Target, an archease domain-containing protein from Candidatus Lokiarchaeota: MEKNNLFSGYEFLNHPADVWVHAWGKTFEEAIENCVYSLMETMFEGSIIESKITRDIVIEEETKGSLLVAFLSEFLYIFDTDYLIFNHVKIDPIITNSAGKIELHAKCQGEVFDQLKHIPDIEVKAITYSYLEINEEKNRTEIKIVYDI

Starting antibody Fv, numbered sequentially along each chain: VH: EVQLLESGGGVVQPGGSLRLSCAASGFAFIVSTMNWVRQAPGRGLEWVSAIKSKSGTSYYADSVKGRFTISRDNSKNTLYLQMNSLRAEDTAVYYCAKTLSQFPPGGFVSWLEYWGQGTLVTVSS VL: DIVMTQSPLSLPVTPGEPASISCRSSQSLLSSGGYNLLDWYLQKPGQSPQLLIYLASNRYSGVPDRFSGSGSGTDFTLKISRVEAEDVGVYYCMQSLQYPRTFGQGTRLEIK

Predicted structure:
């Protein structure tokens, strides 16, 4: 329940045409993890996804905004290319590397999409910069982001 | 605030047809699985049908399969139930209900978060 | 279809006393992710049903803490620690493990 975990979660905001998400966590990493869960719900609502495969994802970008968009876009790419879908994501603390860029390392768990088991719902065409907000406070980060459908 | 308002109920003869509507507001309709649940007079609740947000994948109770069709118009934030070949046992108050779903680690969970006030369907000769 | 069986079907209680309602399913409601997909609803007289407890044991927002849910697998219980007049109505359990969704028969709680 969202109330029992006021420090972590996501919700969908009312948008006339696309999917608008509000996600939060104690850290930026946790808020991003909740964005991934909202994306899986958008795409595969009602599907049981088991942890059979582990996939590592590494993303390097100039800004937190571009890092977020690139990371979430990676899930769209992986589904299109490998038919892999996920039920768990863990992001290591995000670091600034020697080139001055921000690096995200994630370990993701899930399974190969199976049309007899998994029922896709909403096709997400792109992760967008529209209405993108990242608000970081001492023990709380909030993200608002739009998925184009 | 979340609002679900059913309409289209009425009196109809056995074998007839009726179309119910549910106007939704105050939440992200296009990402929500929507449901119909009915309650015959003096009886308990019976889940009737659900439809996923965009794919249109739909599910039905055995008692209504082949006779009822759930649909939605996401541009109008409206849920529908087309009821054909109506029978006396279809007499009930029909509720529109919004699924709240979550995708925690380990899989999908859901429940019926918000309910409308209902619309009465009476099937009698 | 998963059959949901509630007991008792009628529950007269004295105000201030505890109440307990049982819900049993014909198969386990424990998901592969470890969640018990069982919810409790209350329908007060003349009103639409409202959510009380989700995932067997979690109180929905605004539900008083005198309500609690417990159980796992096939056996679930809703408890009210001290019944108040506003608690009158019919209580339903529902499984959300699979389609079709199915409710218990309902338990009518009344003040005696």
């Amino acid at each position: 329940m969202e109330k029992n975990n006021l420090f972590s979660g996501y919700e969908f905001l009312n948008h006339p045409a696309d999917v608008w998400v509000h996600a939060w966590g104690k850290t930026f990493e946790e808020a991003i993890e909740n964005c991934v869960y909202s994306l899986m719900e958008t795409m595969f609502e009602g599907s049981i996804i088991e942890s059979k495969i582990t996939r590592d994802i590494v993303i390097e970008e100039e800004t937190k905004g571009s890092l977020l968009v690139a990371f979430l876009s990676e899930f769209l790419y992986i589904f299109d290319t490998d038919y892999l879908i996920f039920n768990h994501v863990k992001i290591d603390p995000i670091i600034t590397n020697s080139a001055g860029k921000i690096e995200l390392h994630a370990k993701c768990q899930g399974e190969v999409f199976d049309q007899l088991k998994h029922i896709p719902d909403i096709e997400v065409k792109a992760i967008t910069y529209s209405y993108l907000e990242i608000n970081e406070e001492k023990n709380r980060t909030e993200i608002k982001i739009v998925y184009d459908i | 605030e979340v609002q679900l308002l059913e309409s289209g109920g009425g009196v109809v003869q056995p074998g007839g047809s009726l179309r119910l509507s549910c106007a939704a507001s105050g939440f992200a309709f296009i990402v929500s699985t929507m449901n119909w649940v009915r309650q015959a007079p003096g009886r308990g609740l019976e889940w009737v049908s659900a439809i996923k947000s965009k794919s249109g994948t739909s599910y039905y109770a055995d008692s209504v399969k082949g006779r009822f069709t759930i649909s939605r118009d996401n541009s109008k934030n409206t849920l529908y139930l087309q009821m054909n070949s109506l029978r006396a046992e279809d007499t009930a108050v029909y509720y529109c209900a919004k699924t709240l779903s979550q995708f925690p680690p380990g899989g999908f969970v859901s429940w019926l978060e918000y309910w409308g006030q209902g619309t009465l369907v009476t099937v009698s000769s | 279809d998963i059959v949901m069986t509630q007991s008792p079907l009628s529950l007269p209680v004295t105000p201030g006393e505890p109440a307990s309602i049982s819900c049993r399913s014909s198969q386990s409601l424990l998901s592969s992710g470890g969640y018990n997909l069982l919810d409790w609803y209350l329908q007060k007289p003349g009103q639409s049903p409202q959510l009380l407890i989700y995932l067997a044991s979690n109180r929905y927002s605004g539900v008083p803490d005198r309500f609690s849910g417990s159980g796992s697998g096939t056996d679930f219980t809703l408890k009210i620690s001290r019944v108040e007049a506003e608690d009158v109505g019919v209580y339903y359990c529902m499984q959300s493990l699979q389609y079709p969704r199915t409710f218990g028969q309902g338990t009518r709680l009344e003040i005696k």

All structures and binding outcomes described here are computed predictions, not measurements.

## Round 1

VH K52R and VH S101R together are expected to hurt binding severely. In the starting design, K52 in CDR-H2 hydrogen-bonds to the backbone of target E45 and I119, while S101 in CDR-H3 hydrogen-bonds to target E41 and E45. The mutant cannot be placed reliably on the target. Arginine complements these glutamates in charge, but may be too bulky at one or both sites. The starting design remains the working design.

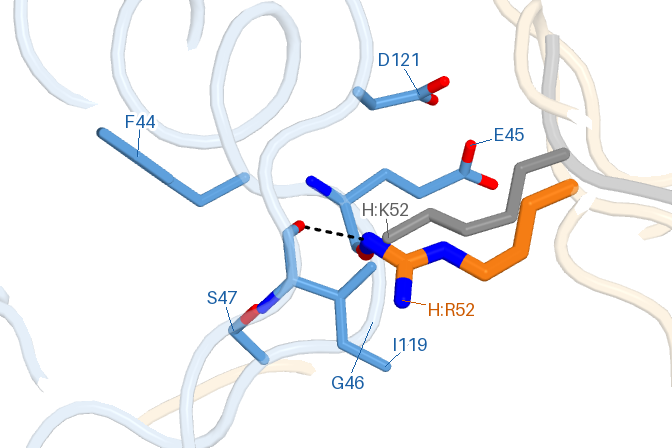
VH K52R is shown with target F44 to S47, I119 and D121, with the old side chain gray, the new one orange and target residues blue. The close-ups each come from a single predicted structure, whose polar contacts are dashed; only those that persist from model to model count as bonds in the text.

## Round 2

Combining VH S53G with VH K54R is also expected to hurt badly. Both CDR-H2 residues originally hydrogen-bond to target D121, S53 through its side chain as well as its backbone. G53 only grazes D121, and R54 trades its backbone bond for contact with target I122. Hydrogen bonds from VH K52 to target I119 and VH S101 to target E41 also disappear. Neither mutation is kept.

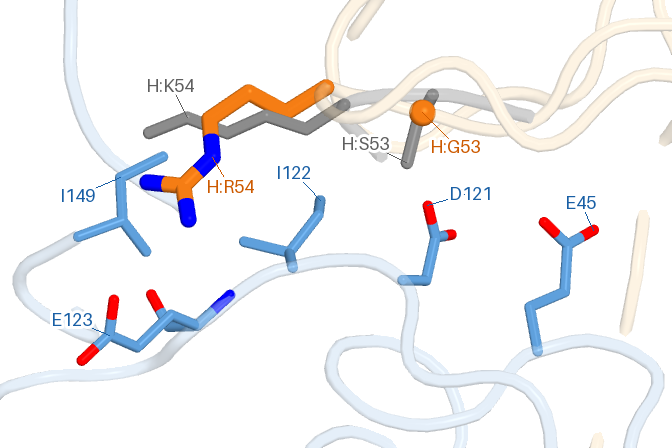
VH S53G and K54R are shown near target D121, I122 and E123.

## Round 3

VH S53G paired with VH K54Q is expected to make little difference. G53 again has little contact with target D121, but Q54 preserves the backbone hydrogen bond to it while touching target I122. Only position 54 differs from round 2, so glutamine is better tolerated here than arginine, perhaps because that bond survives. The working design is unchanged.

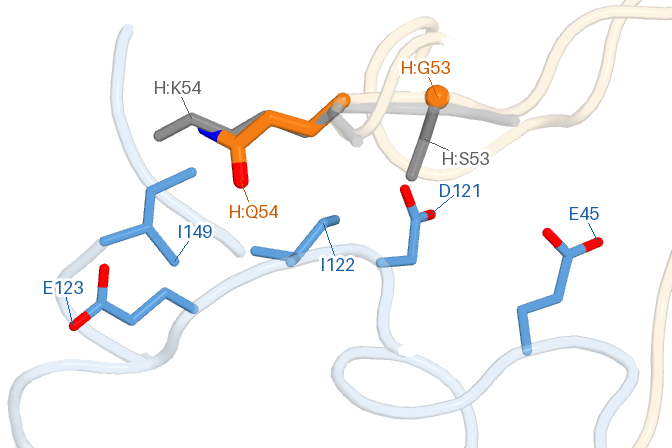
VH S53G and K54Q are shown near target D121, I122 and E123.

## Round 4

VH F27H with VH S53I is expected to hurt greatly. F27 in CDR-H1 only brushes target N14, whereas S53 bonds to target D121, and the mutant has no dependable binding geometry. A branched isoleucine may crowd the CDR-H2 turn, although replacing F27 could also disturb the fold of CDR-H1. Both mutations are dropped.

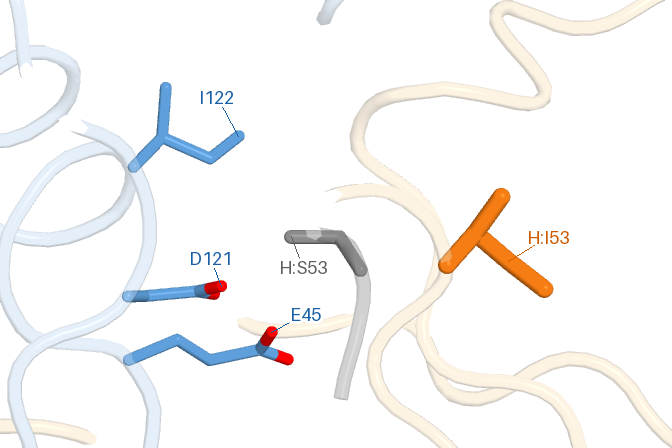
VH S53I is shown with target E45, D121 and I122.

## Round 5

VH P105E and VL L55V are expected to help. At position 105 in CDR-H3, glutamate retains the proline's contact with target H88 but loses that with Y37. In CDR-L2, L55 has no consistent contact, whereas V55 meets target L6, a hydrophobic partner suited to valine. VH K52 also gains a salt bridge to target E45, and VH L100 reaches target F7. The contribution of each mutation is unresolved, and both enter the working design.

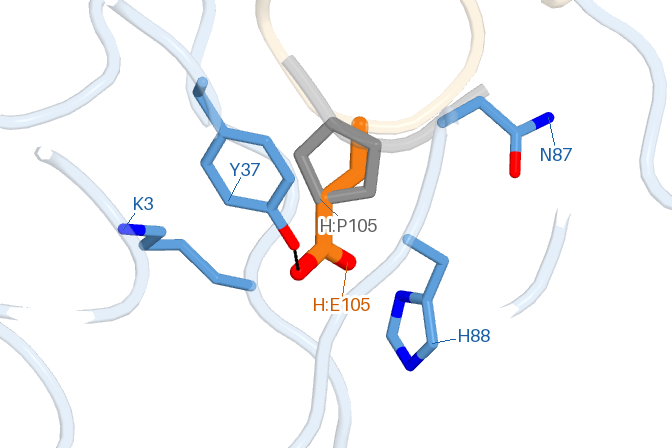
VH P105E is shown with target Y37, N87 and H88.

## Round 6

VH T57K plus VH F108T is expected to hurt. Position 57 in CDR-H2 is marginal to target I119 with either side chain. F108 in CDR-H3, however, covers target E41 and F44 through S47, where a helix runs into a loop. Threonine touches only G46 and hydrogen-bonds to the S47 backbone, which probably does not repay the loss of the broad aromatic surface. The pair is not retained.

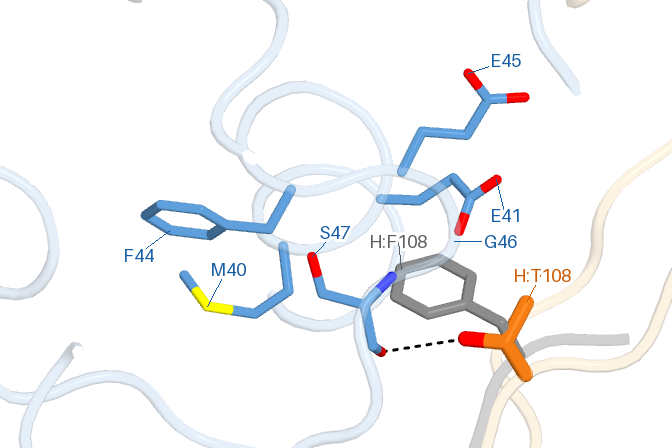
VH F108T is shown with target M40, E41 and F44 to S47.

## Round 7

VH Q102H, together with the reversion VH E105P, is expected to help. H102 in CDR-H3 keeps the glutamine's contact with target F7 and its hydrogen bond to the S8 backbone, and adds contacts with S8 and Y10. A compact polar ring plausibly suits this site because it can both bond and lie against aromatic neighbors.

The restored proline returns from target H88 to Y37. VH G106 forms a backbone hydrogen bond with target N87, and VH P104 and V109 close around target F7. Both mutations are carried forward, leaving the working design with VH Q102H and VL L55V relative to the start.

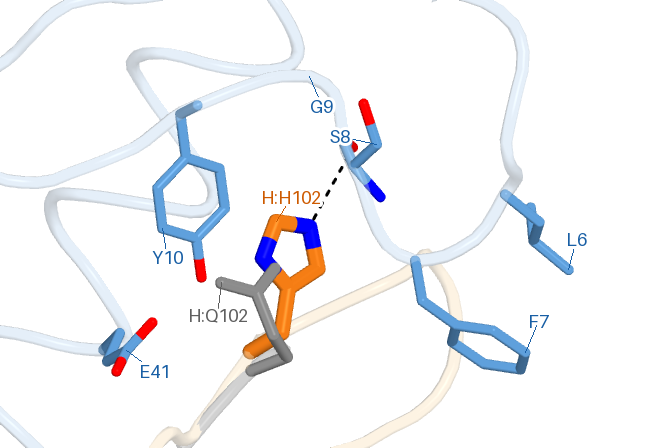
VH Q102H is shown with target L6 to Y10 and E41.

## Round 8

A large loss of binding is expected from VH H102W with VL R59A. Position 59 in CDR-L2 has no persistent target contact before or after. W102 still touches target Y10, but leaves F7 and the S8 backbone for the N-terminal M1, E2 and K3. VH P104, VH V109 and VL Y35 all lose target F7, suggesting that the larger ring disrupts the fit around that residue. The mutations are discarded.

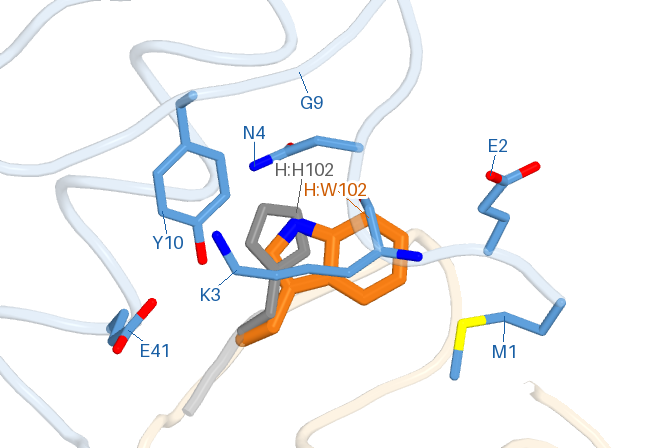
VH H102W is shown with target M1 to N4, G9, Y10 and E41.

## Round 9

VH I30M and VH S101T are expected to hurt substantially. In CDR-H1, methionine turns the glancing contacts of I30 into firmer ones with target A17, D18 and I149. T101 keeps the hydrogen bond to target E45 but loses the one to E41. Nearby, VH H102, P104 and P105 lose contact with target S8, F7 and Y37, respectively. The extra methyl group of threonine may displace CDR-H3, though a cost from M30 cannot be excluded. Neither is adopted.

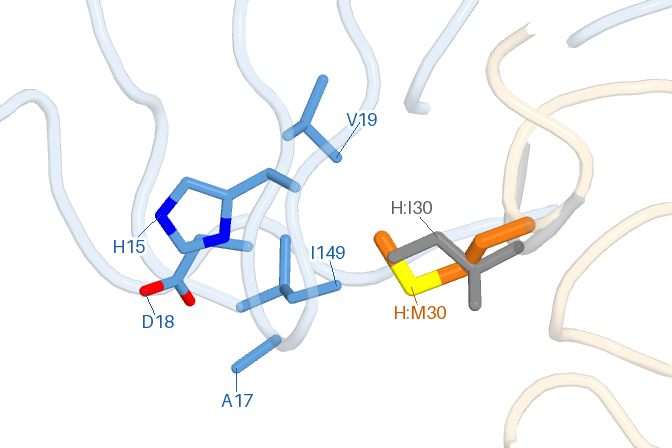
VH I30M is shown with target H15, A17, D18, V19 and I149.

## Round 10

With VH K54D and VH F108L, the changes are expected to hurt sharply. K54 bonds through its backbone to target D121 and rests against I122, and F108 spans the surface around target E45. No reliable complex emerges for the mutant. Aspartate may be repelled by D121, and leucine offers less surface than phenylalanine, but the two effects cannot be separated. The working design stands.

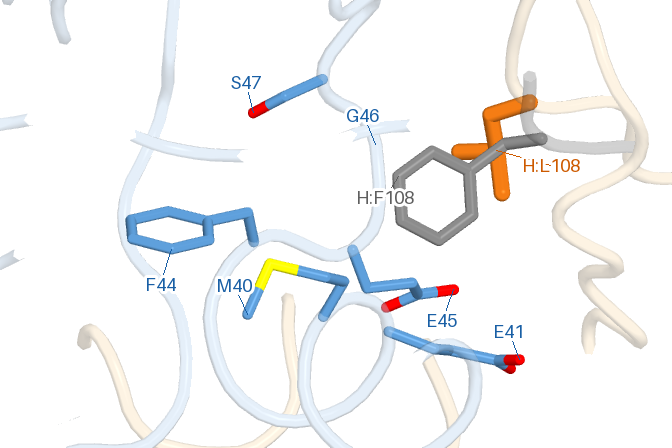
VH F108L is shown with target M40, E41 and F44 to S47.

## Round 11

VH F103M and VH F108Q are expected to hurt heavily. F103 in CDR-H3 sits against target Y37, M40 and N87. Methionine preserves the backbone hydrogen bond to target Y10, but its side chain contacts E41 instead, and Q108 retains only target G46. The binder shifts, separating VH H102 from target S8 and VL N58 from target F7. Flexible side chains appear to be poor substitutes for this pair of rings, and both phenylalanines stay.

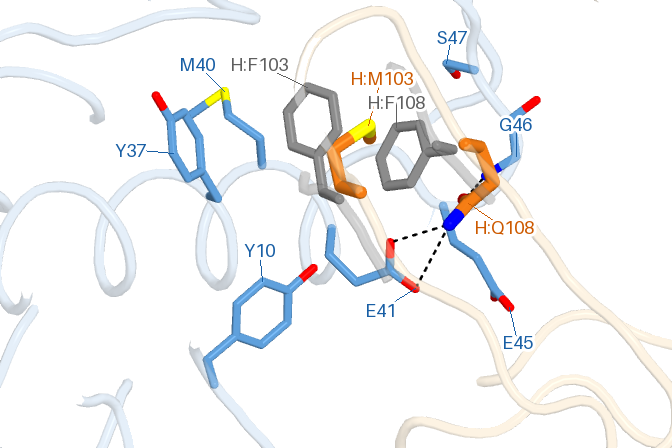
VH F103M and F108Q are shown with target Y10, Y37, M40, E41 and E45 to S47.

## Round 12

Reintroducing VH P105E alongside VH F108L is expected to hurt considerably. E105 gives up target Y37 for a hydrogen bond to H88, L108 touches only target G46, and VH H102 loses its hold on target F7 and S8. Since E105 was part of a favorable pair in round 5, the loss of F108 is the likelier cause, although the surrounding sequence now differs. Neither mutation is kept.

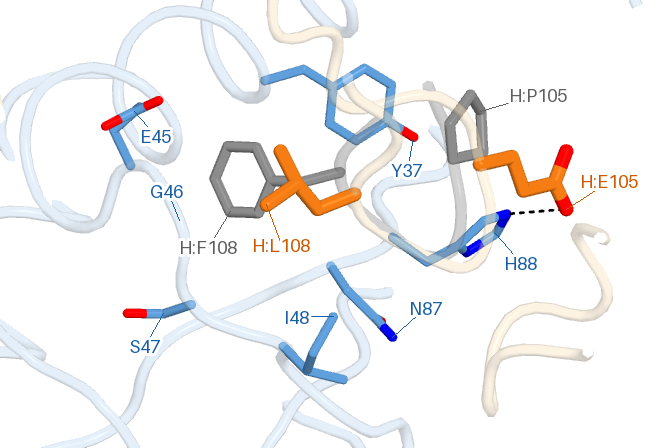
VH P105E and F108L are shown with target Y37, E45 to I48, N87 and H88.

## Round 13

VH S101Q with VH H102S is expected to hurt markedly. These adjacent residues link CDR-H3 to target E41 and E45 on one side and F7, S8 and Y10 on the other. The mutant's placement is uncertain, so its contacts offer no explanation. Glutamine may be too large for position 101, and serine too small to replace the histidine ring. The pair is rejected.

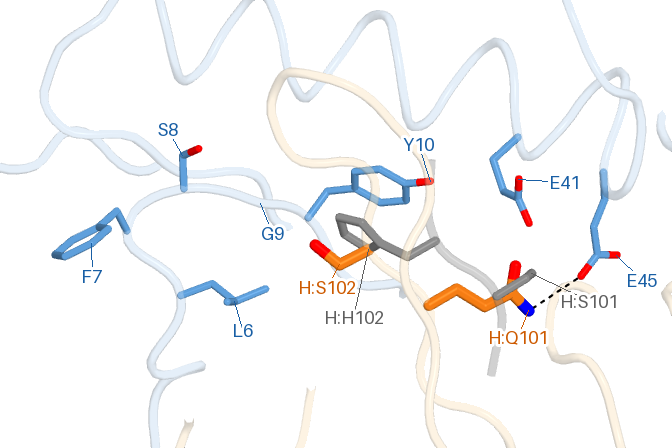
VH S101Q and H102S are shown with target L6 to Y10, E41 and E45.

## Round 14

VH S53G and VH H102R are expected to hurt. G53 replaces the serine's side-chain hydrogen bond to target D121 with a backbone one. R102 still contacts target F7 and Y10, but bonds to their backbones instead of that of S8, and VH F103 loses target N87. Because S53G belonged to a neutral pair in round 3, a poorer fit of the long arginine is the more plausible explanation. The working design does not change.

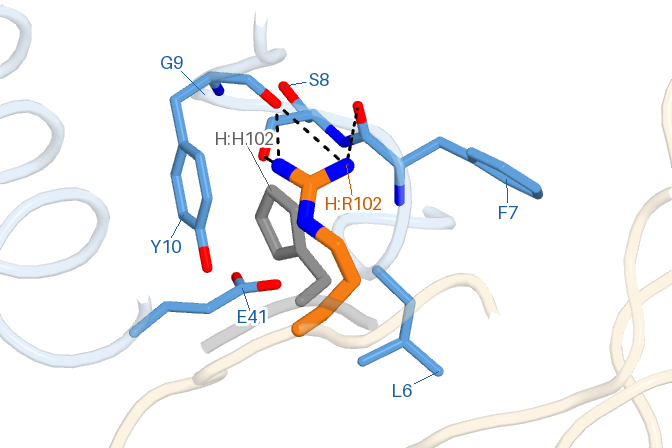
VH H102R is shown with target L6 to Y10 and E41.

## Round 15

VH S53G combined with VH L100K is expected to help. G53 again binds target D121 through its backbone, while position 100 in CDR-H3 has no stable target contact as leucine or lysine. VH F103 gains target E41 and F44, though VH K52 loses its hydrogen bond to target I119. Glycine may ease the CDR-H2 turn, and lysine may complement the acidic target from a distance, but the contacts do not establish either explanation. Both mutations join the working design.

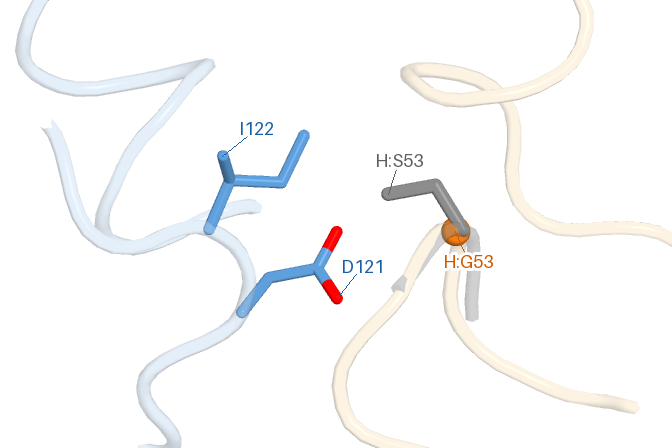
VH S53G is shown with target D121 and I122.

## Round 16

VH F27S and VH S55N are expected to hurt severely. Position 27 remains peripheral to target N14. In CDR-H2, N55 keeps the backbone hydrogen bond to target D121, but its side chain bonds to the P120 backbone instead of D121. VH F103 also loses target F44. These modest changes do not fully explain the result, and removing F27 may again cost CDR-H1 internal support. Neither mutation is carried forward.

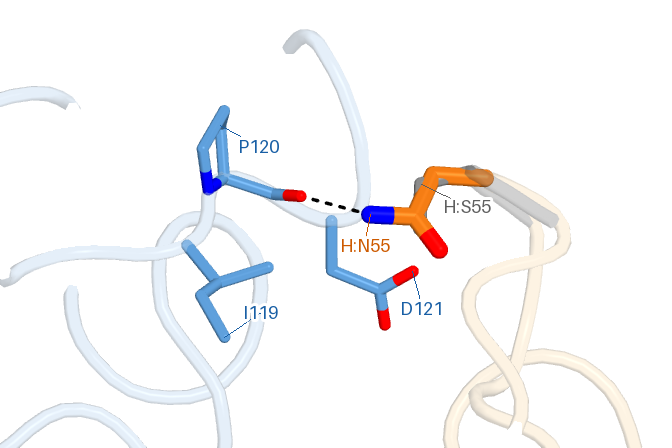
VH S55N is shown with target I119, P120 and D121.

## Resulting design and target preferences

The best design is the working design from round 15, which carries VH S53G, L100K and Q102H and VL L55V and is predicted to bind far better than the start.

Its sequence is: VH: EVQLLESGGGVVQPGGSLRLSCAASGFAFIVSTMNWVRQAPGRGLEWVSAIKGKSGTSYYADSVKGRFTISRDNSKNTLYLQMNSLRAEDTAVYYCAKTKSHFPPGGFVSWLEYWGQGTLVTVSS VL: DIVMTQSPLSLPVTPGEPASISCRSSQSLLSSGGYNLLDWYLQKPGQSPQLLIYVASNRYSGVPDRFSGSGSGTDFTLKISRVEAEDVGVYYCMQSLQYPRTFGQGTRLEIK

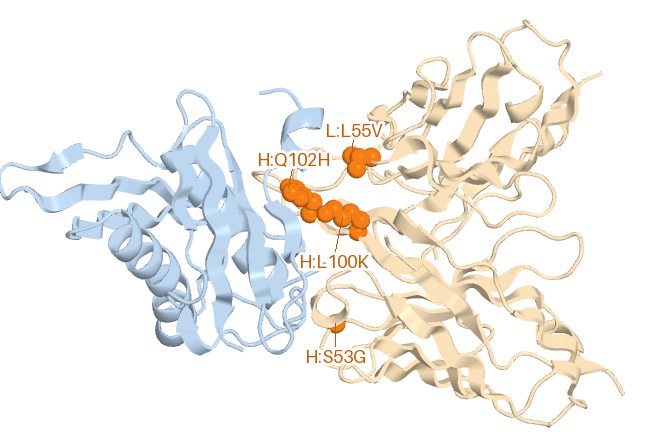
The whole final complex is shown with the target pale blue, the binder pale orange and side chains that differ from the start as orange spheres.

The predictions favor a binder that encloses target F7, here with VH H102, P104 and V109 and VL Y35, Y54, V55 and N58. Histidine is the preferred residue at VH 102, where it also bonds to the target S8 backbone. Aromatic rings are favored at VH 103, against target M40, E41, F44 and I49, and at VH 108, over target E45 and G46. Backbone bonds from VH F103 and G106 to target Y10 and N87 secure the loop, while small hydrophobic VH A28 and V31 cover target F12.

At the acidic sites, the predictions favor small hydroxyl residues at VH 33 and 101 and lysine at VH 52 around target E45. Target D121 is best met by the backbone of VH 53 to 55, with glycine or serine at 53, lysine or glutamine at 54 and serine at 55.

The changes to avoid are larger side chains at VH 52, 53, 55 and 101, arginine or aspartate at VH 54, tryptophan, arginine or serine at VH 102, and loss of the phenylalanines at VH 27, 103 and 108. Because every mutation was tested in a pair, these position-by-position preferences remain inferences.